Student: What surface of the target does this nanobody cover?

Tutor: The target is an aldo/keto reductase from Hyphomicrobiales. The nanobody covers a patch of loops with pieces of helix and strand, where hydrophobic side chains lie among several arginines. All structures and outcomes here are computed, and none has been measured.

Student: The target sequence is: MADVGAAVRAAGIARSQIFITTKVWVSNYSGSRFMASVDQSLADLQTDYIDLLLVHWPHGGASIAEQIEGLNRAVESGRVRHIGVSNYNSEMLRAATALSKHLLITNQVEYHPFLDQSAVLAQLAAERSSLMAYCGMAVGRVFETDLLASIAARRQRSVAQVVLRWLIQQERGVALSRTENIERIRSNTRIFDFLLTDDEMAAISALGAPGSRIVNPPHLAPDWD

The starting nanobody is: QVQLQESGGGLVQPGGSLTLSCAASGYTYNIIEMGWFRQAPGKENEGVAAIDTGSGRATYADSVKGRFTISRDNAKDTVYLRMNSLKPEDTAIYYCASKSLLFAPLGIYAYWGQGTQVTVSS

Predicted starting complex, target first:
Amino acid sequence: MADVGAAVRAAGIARSQIFITTKVWVSNYSGSRFMASVDQSLADLQTDYIDLLLVHWPHGGASIAEQIEGLNRAVESGRVRHIGVSNYNSEMLRAATALSKHLLITNQVEYHPFLDQSAVLAQLAAERSSLMAYCGMAVGRVFETDLLASIAARRQRSVAQVVLRWLIQQERGVALSRTENIERIRSNTRIFDFLLTDDEMAAISALGAPGSRIVNPPHLAPDWD
Amino acid sequence: QVQLQESGGGLVQPGGSLTLSCAASGYTYNIIEMGWFRQAPGKENEGVAAIDTGSGRATYADSVKGRFTISRDNAKDTVYLRMNSLKPEDTAIYYCASKSLLFAPLGIYAYWGQGTQVTVSS
Repeated sequence: MADVGAAVRAAGIARSQIFITTKVWVSNYSGSRFMASVDQSLADLQTDYIDLLLVHWPHGGASIAEQIEGLNRAVESGRVRHIGVSNYNSEMLRAATALSKHLLITNQVEYHPFLDQSAVLAQLAAERSSLMAYCGMAVGRVFETDLLASIAARRQRSVAQVVLRWLIQQERGVALSRTENIERIRSNTRIFDFLLTDDEMAAISALGAPGSRIVNPPHLAPDWD
Repeated sequence: QVQLQESGGGLVQPGGSLTLSCAASGYTYNIIEMGWFRQAPGKENEGVAAIDTGSGRATYADSVKGRFTISRDNAKDTVYLRMNSLKPEDTAIYYCASKSLLFAPLGIYAYWGQGTQVTVSS
């Protein structure tokens, strides 16, 4: 986190030109530790605001009600502009929305061509909120997949660009995350000048298979839909 | 896929007032900021005002501070630009634009309206 703040200043990038997301770890959900975690992140990043604050996992720290209360306090204090959650299942999303005084703009979850998130996407649509994908490249599995390589060849794009296009082209869109390095993010601006066909979108979505979830730590992760 | 539609432009005398509206439609769930830009004849596009959809924080260009106010209604899919004490220098096409959570790492205004003309003339 301090490294991100230092890199931004070294590059001479204006603060308003970047979107900073940070997370509160489960051990910091209760009491004064929540806001102390936010203040530590602000200090580490050397900034007076964060664009998006997320809670990291639903289990392992405190109740959903305590997590949402902390998020609401953070946005009401002016320290963060937007709030959301991570790794919530559909039932938890419904509960969190009912508890929150402010819009939870996203649920950040693992999402890539091999992992079906239809249930989470449906609940996010009902809550007027968006999925933010992490592990979108499935830790490299996308580069070993013949269908994706063939689409990339036809579109004269990389496999990474095809996957990113698939994410943002879904009906309500899937938000991109900054889980990749800055160089990959900058090279991915070539995702706005082409479209995948409906058949290509369907074929990519059909790659989903049971057992494809990569990030599922016990005691933190929920029972998935 | 967000569409933005401006309205409220027109002809006004110096010192007058005008209020612009921008209605967002489509998949508005992802909008994190809405802003107004303007382009005067022969000049480059410049930012005028912006409002953050989460916190409600507003920012303004120095040239309009104290004269212009950006706000959102309770529906939160429409923003307004109330322009007071208008000057001939405020004559421009005014554009509504939005930032999307979908492309947040890029920091860009991804969706733009078609613009509405404001003319300040005696």

Numbering is sequential along each chain, with no antibody scheme, and the template is the best design so far. The first candidate has methionine in place of Tyr29 in CDR1 and arginine in place of Leu102 in CDR3. The tyrosine touches target Arg128 and Arg172; the leucine lies along target Gly173 to Ala175 and makes a backbone hydrogen bond with Leu176. Is predicted binding up, down, or flat?

Tutor: Down. Met29 touches target Arg128 and Ser129, while Arg102 trades the leucine's contacts for target Ile168. A charge probably suits that nonpolar stretch poorly, but either replacement could be responsible.

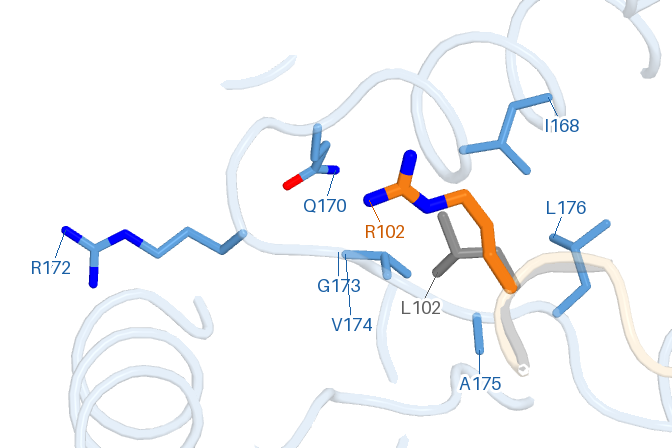
Arginine in place of Leu102 near target Ile168 and Val174, with the old side chain gray, the new one orange and target residues blue. Dashes in these pictures mark polar contacts in a single prediction; a bond that most other predictions lack is treated as absent in the text.

Student: In CDR2, take threonine in place of Gly54, which grazes target Arg81 and His82, and glycine in place of Arg57, which rests against Arg81. Would they be expected to raise or lower binding?

Tutor: Lower it, most likely. Thr54 hydrogen-bonds to target His82, but Gly57 has no lasting contact. Lost packing or added flexibility may outweigh the relief of separating two positive charges.

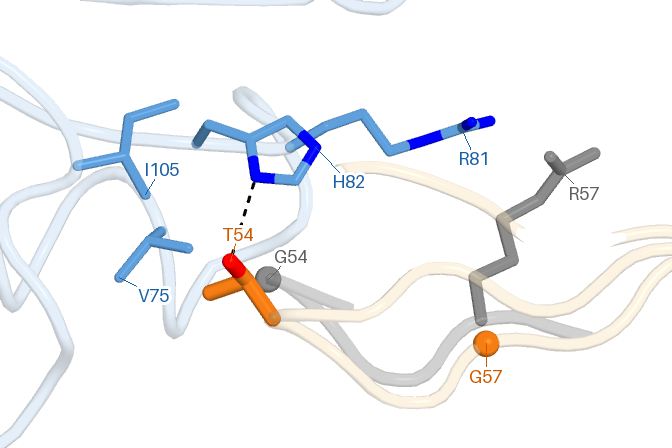
Threonine in place of Gly54 and glycine in place of Arg57, near target Arg81 and His82.

Student: Ser55 in CDR2 touches target Arg81, and their backbones hydrogen-bond. How's predicted binding affected by tyrosine in its place?

Tutor: Positively, so this becomes the template. Tyr55 keeps those contacts and reaches target Val75 and Gly78, while binder Glu33 and Arg57 gain salt bridges to target Arg81 and Asp48. The ring probably covers surface that serine cannot reach.

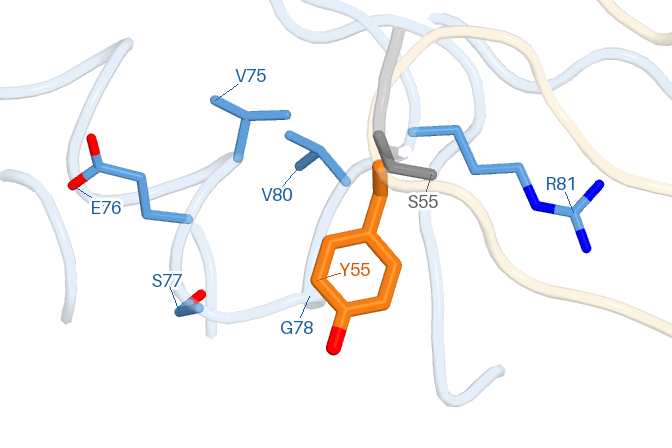
Tyrosine in place of Ser55, near target Val75, Gly78 and Arg81.

Student: Binder Tyr29 now lies against target Arg128 and Ser129. Is a candidate with aspartate in its place predicted to be a poorer binder?

Tutor: Yes, a poorer one, although Asp29 forms salt bridges with target Arg128 and Arg172. Exposed charge pairs compete with water and may not repay the loss of a broad ring.

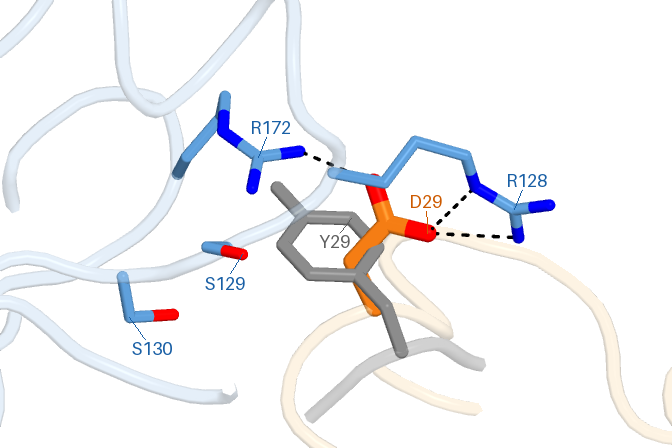
Aspartate in place of Tyr29, near target Arg128 and Arg172.

Student: Ile32 in CDR1 touches target Phe19 and His82, and its backbone hydrogen-bonds to the histidine. Briefly: serine in its place, and modelled binding?

Tutor: Impairs it greatly. Ser32 keeps both links to His82 but loses Phe19, suggesting that hydrophobic bulk against that ring matters.

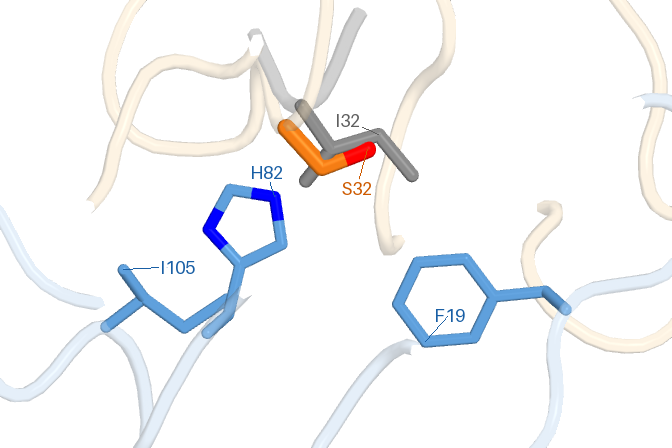
Serine in place of Ile32, near target Phe19 and His82.

Student: With lysine in place of Tyr29, the ring against target Arg128 and Ser129, is computed binding up, down, or flat?

Tutor: Far down. Lys29 puts a positive charge beside Arg128, and the nanobody shifts. Repulsion probably compounds the loss of the ring.

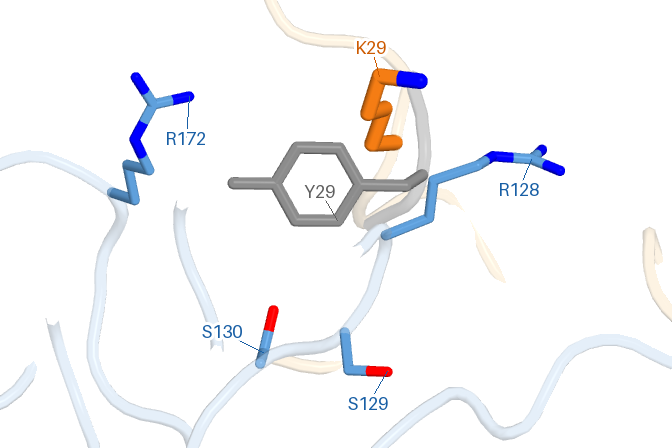
Lysine in place of Tyr29, near target Arg128 and Arg172.

Student: Pro105 in CDR3 meets target Leu176, Arg178 and Ile185. Would glycine in its place be expected to raise or lower binding?

Tutor: Lower it, most likely. Gly105 only brushes target Asn181, and binder Leu102 loses its backbone bond to target Leu176. Proline probably supplies both contact surface and loop stiffness.

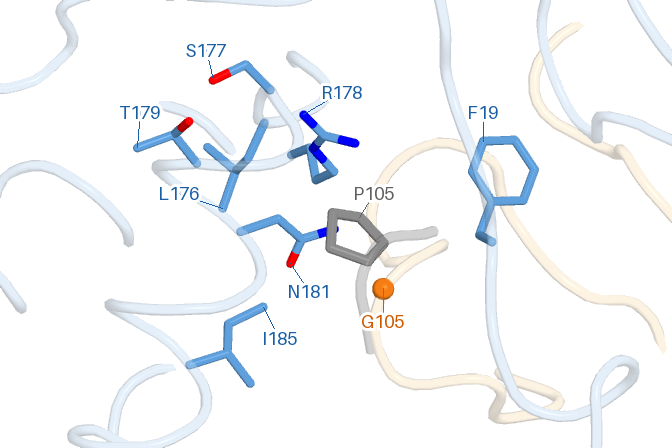
Glycine in place of Pro105, near target Leu176, Arg178 and Ile185.

Student: Tyr27 in CDR1 touches target Arg172, and Lys99 in CDR3 hydrogen-bonds to target Ser16's backbone. How's predicted binding affected by methionine in place of Tyr27 and valine in place of Lys99?

Tutor: Very negatively. Met27 still touches Arg172, but Val99 makes no consistent contact. The missing hydrogen bond or the missing ring could matter; this candidate cannot separate them.

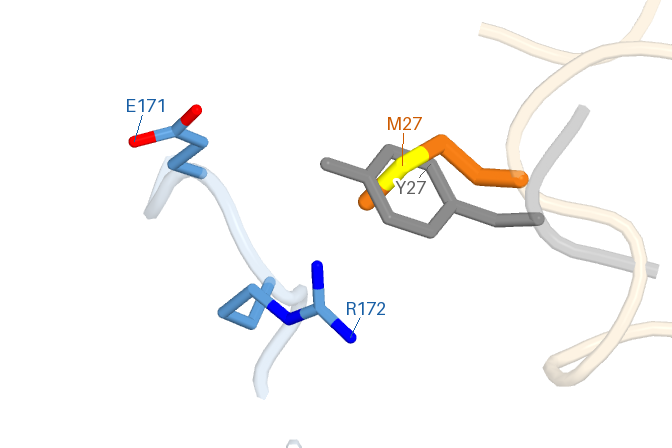
Methionine in place of Tyr27, near target Glu171 and Arg172.

Student: Thr53 in CDR2 hardly reaches target His82. Does serine in its place give a poorer predicted binder?

Tutor: Yes, a poorer one. Ser53 is just as peripheral, so its own contacts don't explain this. Binder Glu33 and Asp52 lose salt bridges to target Arg81, perhaps through altered loop shape.

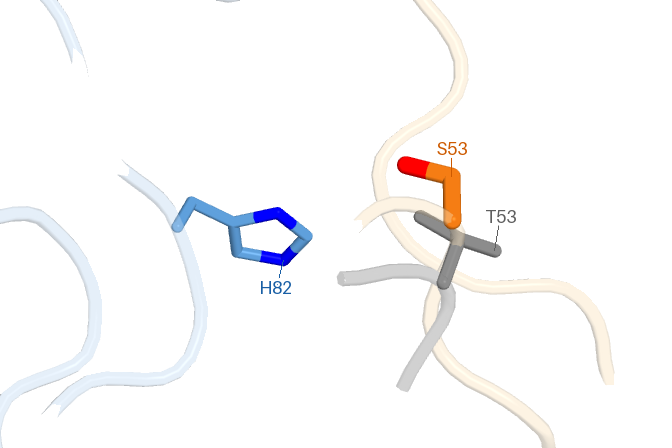
Serine in place of Thr53, near target His82.

Student: Asn30 in CDR1 hydrogen-bonds to target Ser130, while Gly107 in CDR3 skims target Gln17. Briefly: threonine in place of Asn30, asparagine in place of Gly107, and modelled binding?

Tutor: They improve it, and both enter the template. Thr30 only grazes Ser130, but Asn107 hydrogen-bonds to the backbone of target Ser16 and Gln17 and lies against Gln17, Ile18 and Phe19. That plausibly outweighs the bonds lost at binder positions 30 and 99, though neither replacement is tested alone.

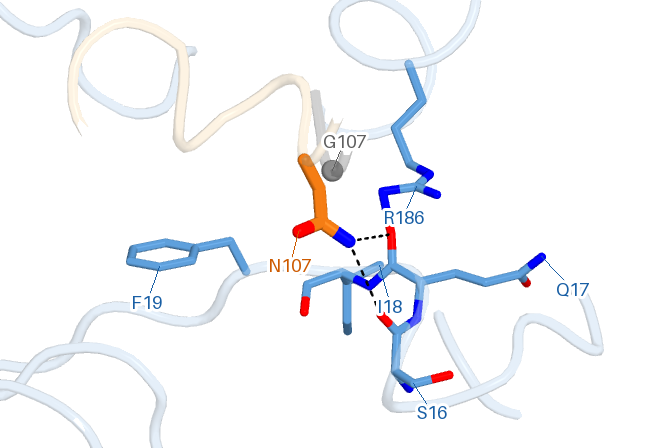
Asparagine in place of Gly107, near target Ser16, Gln17, Ile18 and Phe19.

Student: Phe103 in CDR3 contacts target Ile168 and Phe192. With histidine in its place, is predicted binding up, down, or flat?

Tutor: Up, making this the template. His103 keeps only Phe192, but the nanobody repositions, and its Tyr27 gains hydrogen bonds to the backbone of target Gln169 and Gln170. The benefit may come from that new seating, despite lost salt bridges to target Arg81.

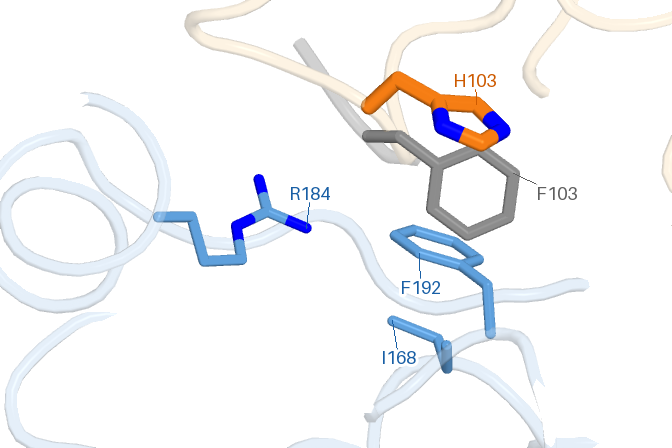
Histidine in place of Phe103, near target Ile168 and Phe192.

Student: Take phenylalanine in place of His103, which touches target Phe192, and glycine in place of Asn107, which spans target Ser16 to Phe19. Would they be expected to raise or lower binding?

Tutor: Lower it, most likely. Phe103 regains target Ile168 and the Arg81 salt bridges return, but Gly107 scarcely makes contact and binder Tyr27 loses its new bonds. Those bonds to the target backbone may be worth more than the salt bridges.

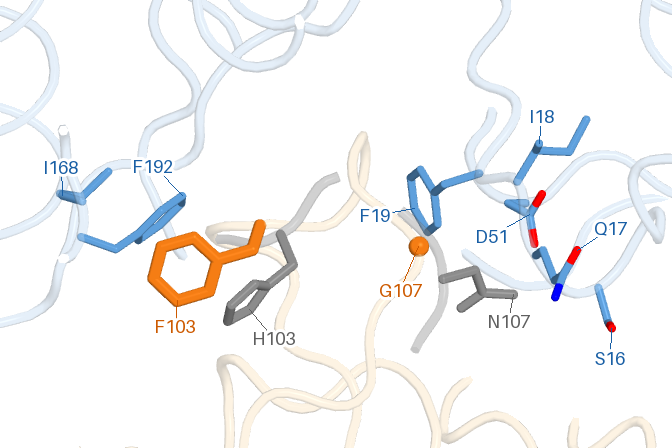
Phenylalanine in place of His103 and glycine in place of Asn107, near target Gln17, Phe19, Ile168 and Phe192.

Student: Leu101 in CDR3 nestles among target Phe19, Ile105, Thr106, Met132 and Ala175. Does isoleucine in its place give a poorer predicted binder?

Tutor: No, a roughly equivalent one, and the template keeps leucine. Ile101 retains target Phe19, Met132 and Ala175, so this hydrophobic patch seems to tolerate either shape.

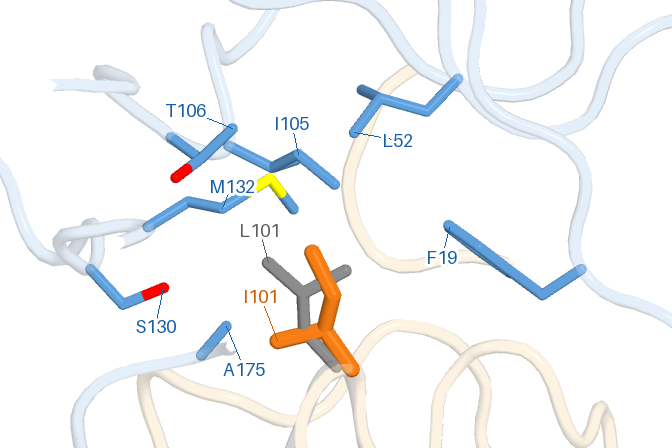
Isoleucine in place of Leu101, near target Phe19, Met132 and Ala175.

Student: Binder Tyr29 now touches target Ala125, Arg128, Ser129 and Arg172, hydrogen-bonding to Arg128, while binder Thr30 brushes target Ser130, Arg172 and Gly173. How's computed binding affected by phenylalanine in place of Tyr29 and glycine in place of Thr30?

Tutor: Very negatively. Phe29 keeps only Ala125 and Arg128, without the hydrogen bond, and Gly30 just skims Ser130. The lost hydroxyl, a looser CDR1, or both could account for it.

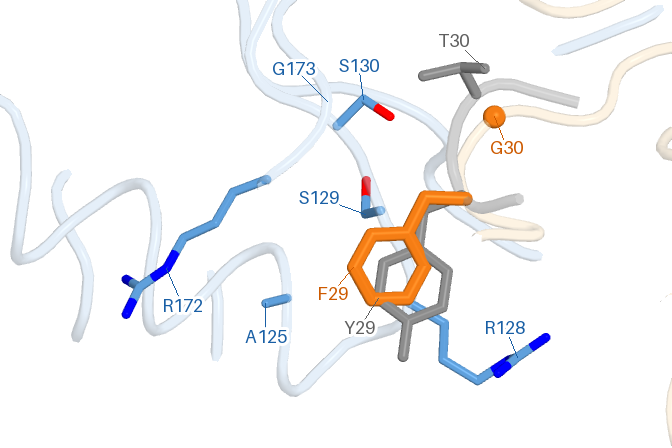
Phenylalanine in place of Tyr29 and glycine in place of Thr30, near target Ala125, Arg128 and Ser130.

Student: Binder Pro105 now touches target Ile185 and shares a backbone hydrogen bond with target Phe19. Briefly: valine in its place, and predicted binding?

Tutor: Impairs it. Val105 keeps Ile185 but loses the bond. As with glycine, the loop may miss proline's constrained backbone.

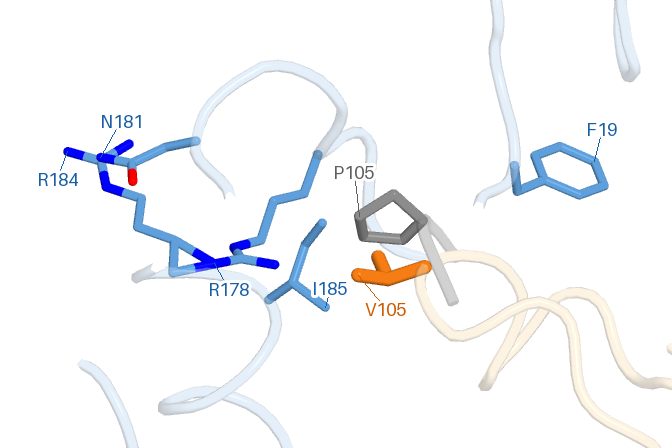
Valine in place of Pro105, near target Phe19 and Ile185.

Student: Binder Tyr55 now rests on target Val75, Glu76 and His102. With lysine in its place, is modelled binding up, down, or flat?

Tutor: Far down. Lys55 keeps Val75 and hydrogen-bonds to Glu76's backbone, but loses His102. A flexible, charged chain probably covers this surface less well than a ring.

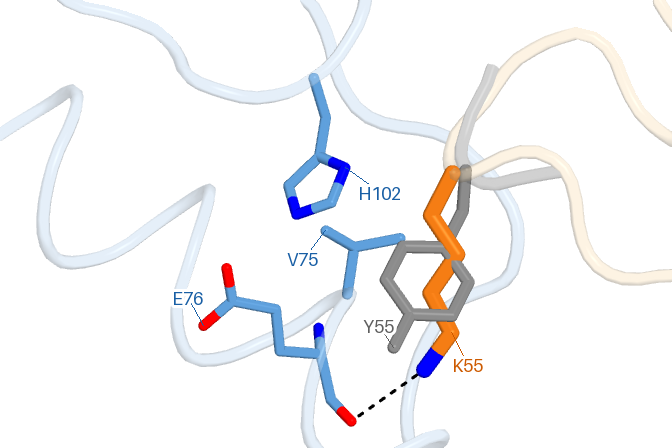
Lysine in place of Tyr55, near target Val75, Glu76 and His102.

Student: Which design comes out best overall?

Tutor: The one with threonine in place of Asn30, tyrosine in place of Ser55, histidine in place of Phe103 and asparagine in place of Gly107. It is predicted to bind far better than the start, with a confidently modelled interface. Its sequence is: QVQLQESGGGLVQPGGSLTLSCAASGYTYTIIEMGWFRQAPGKENEGVAAIDTGYGRATYADSVKGRFTISRDNAKDTVYLRMNSLKPEDTAIYYCASKSLLHAPLNIYAYWGQGTQVTVSS

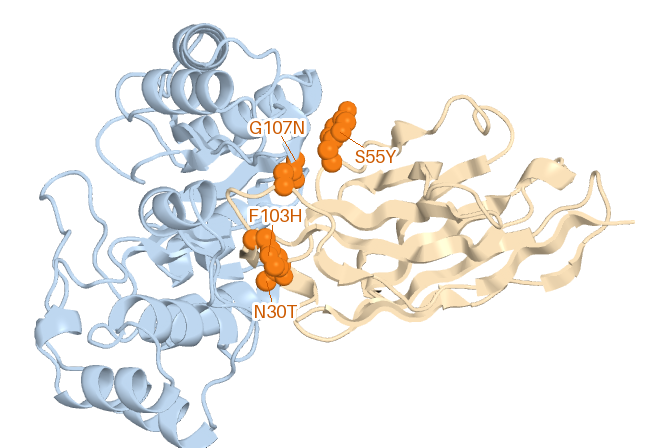
The whole final complex, with the target pale blue, the binder pale orange and side chains that differ from the start as orange spheres.

Student: What does this target want from a binder?

Tutor: The predictions favor hydrophobic side chains around target Phe19: isoleucine at binder position 32, and leucine or isoleucine at 101. They favor binder Tyr29 against target Arg128, binder Tyr55 against target Val75, and His103 and Pro105 in CDR3. Binder Tyr27 and Asn107, which hydrogen-bond to the target backbone, and the nonpolar Leu102 also look useful, though that evidence comes from paired replacements.

They disfavor either charge at binder position 29, lysine at 55, serine at 32 or 53, and glycine or valine at 105. Although this surface carries several arginines, the predictions lean toward close packing and hydrogen bonds to its backbone over extra salt bridges.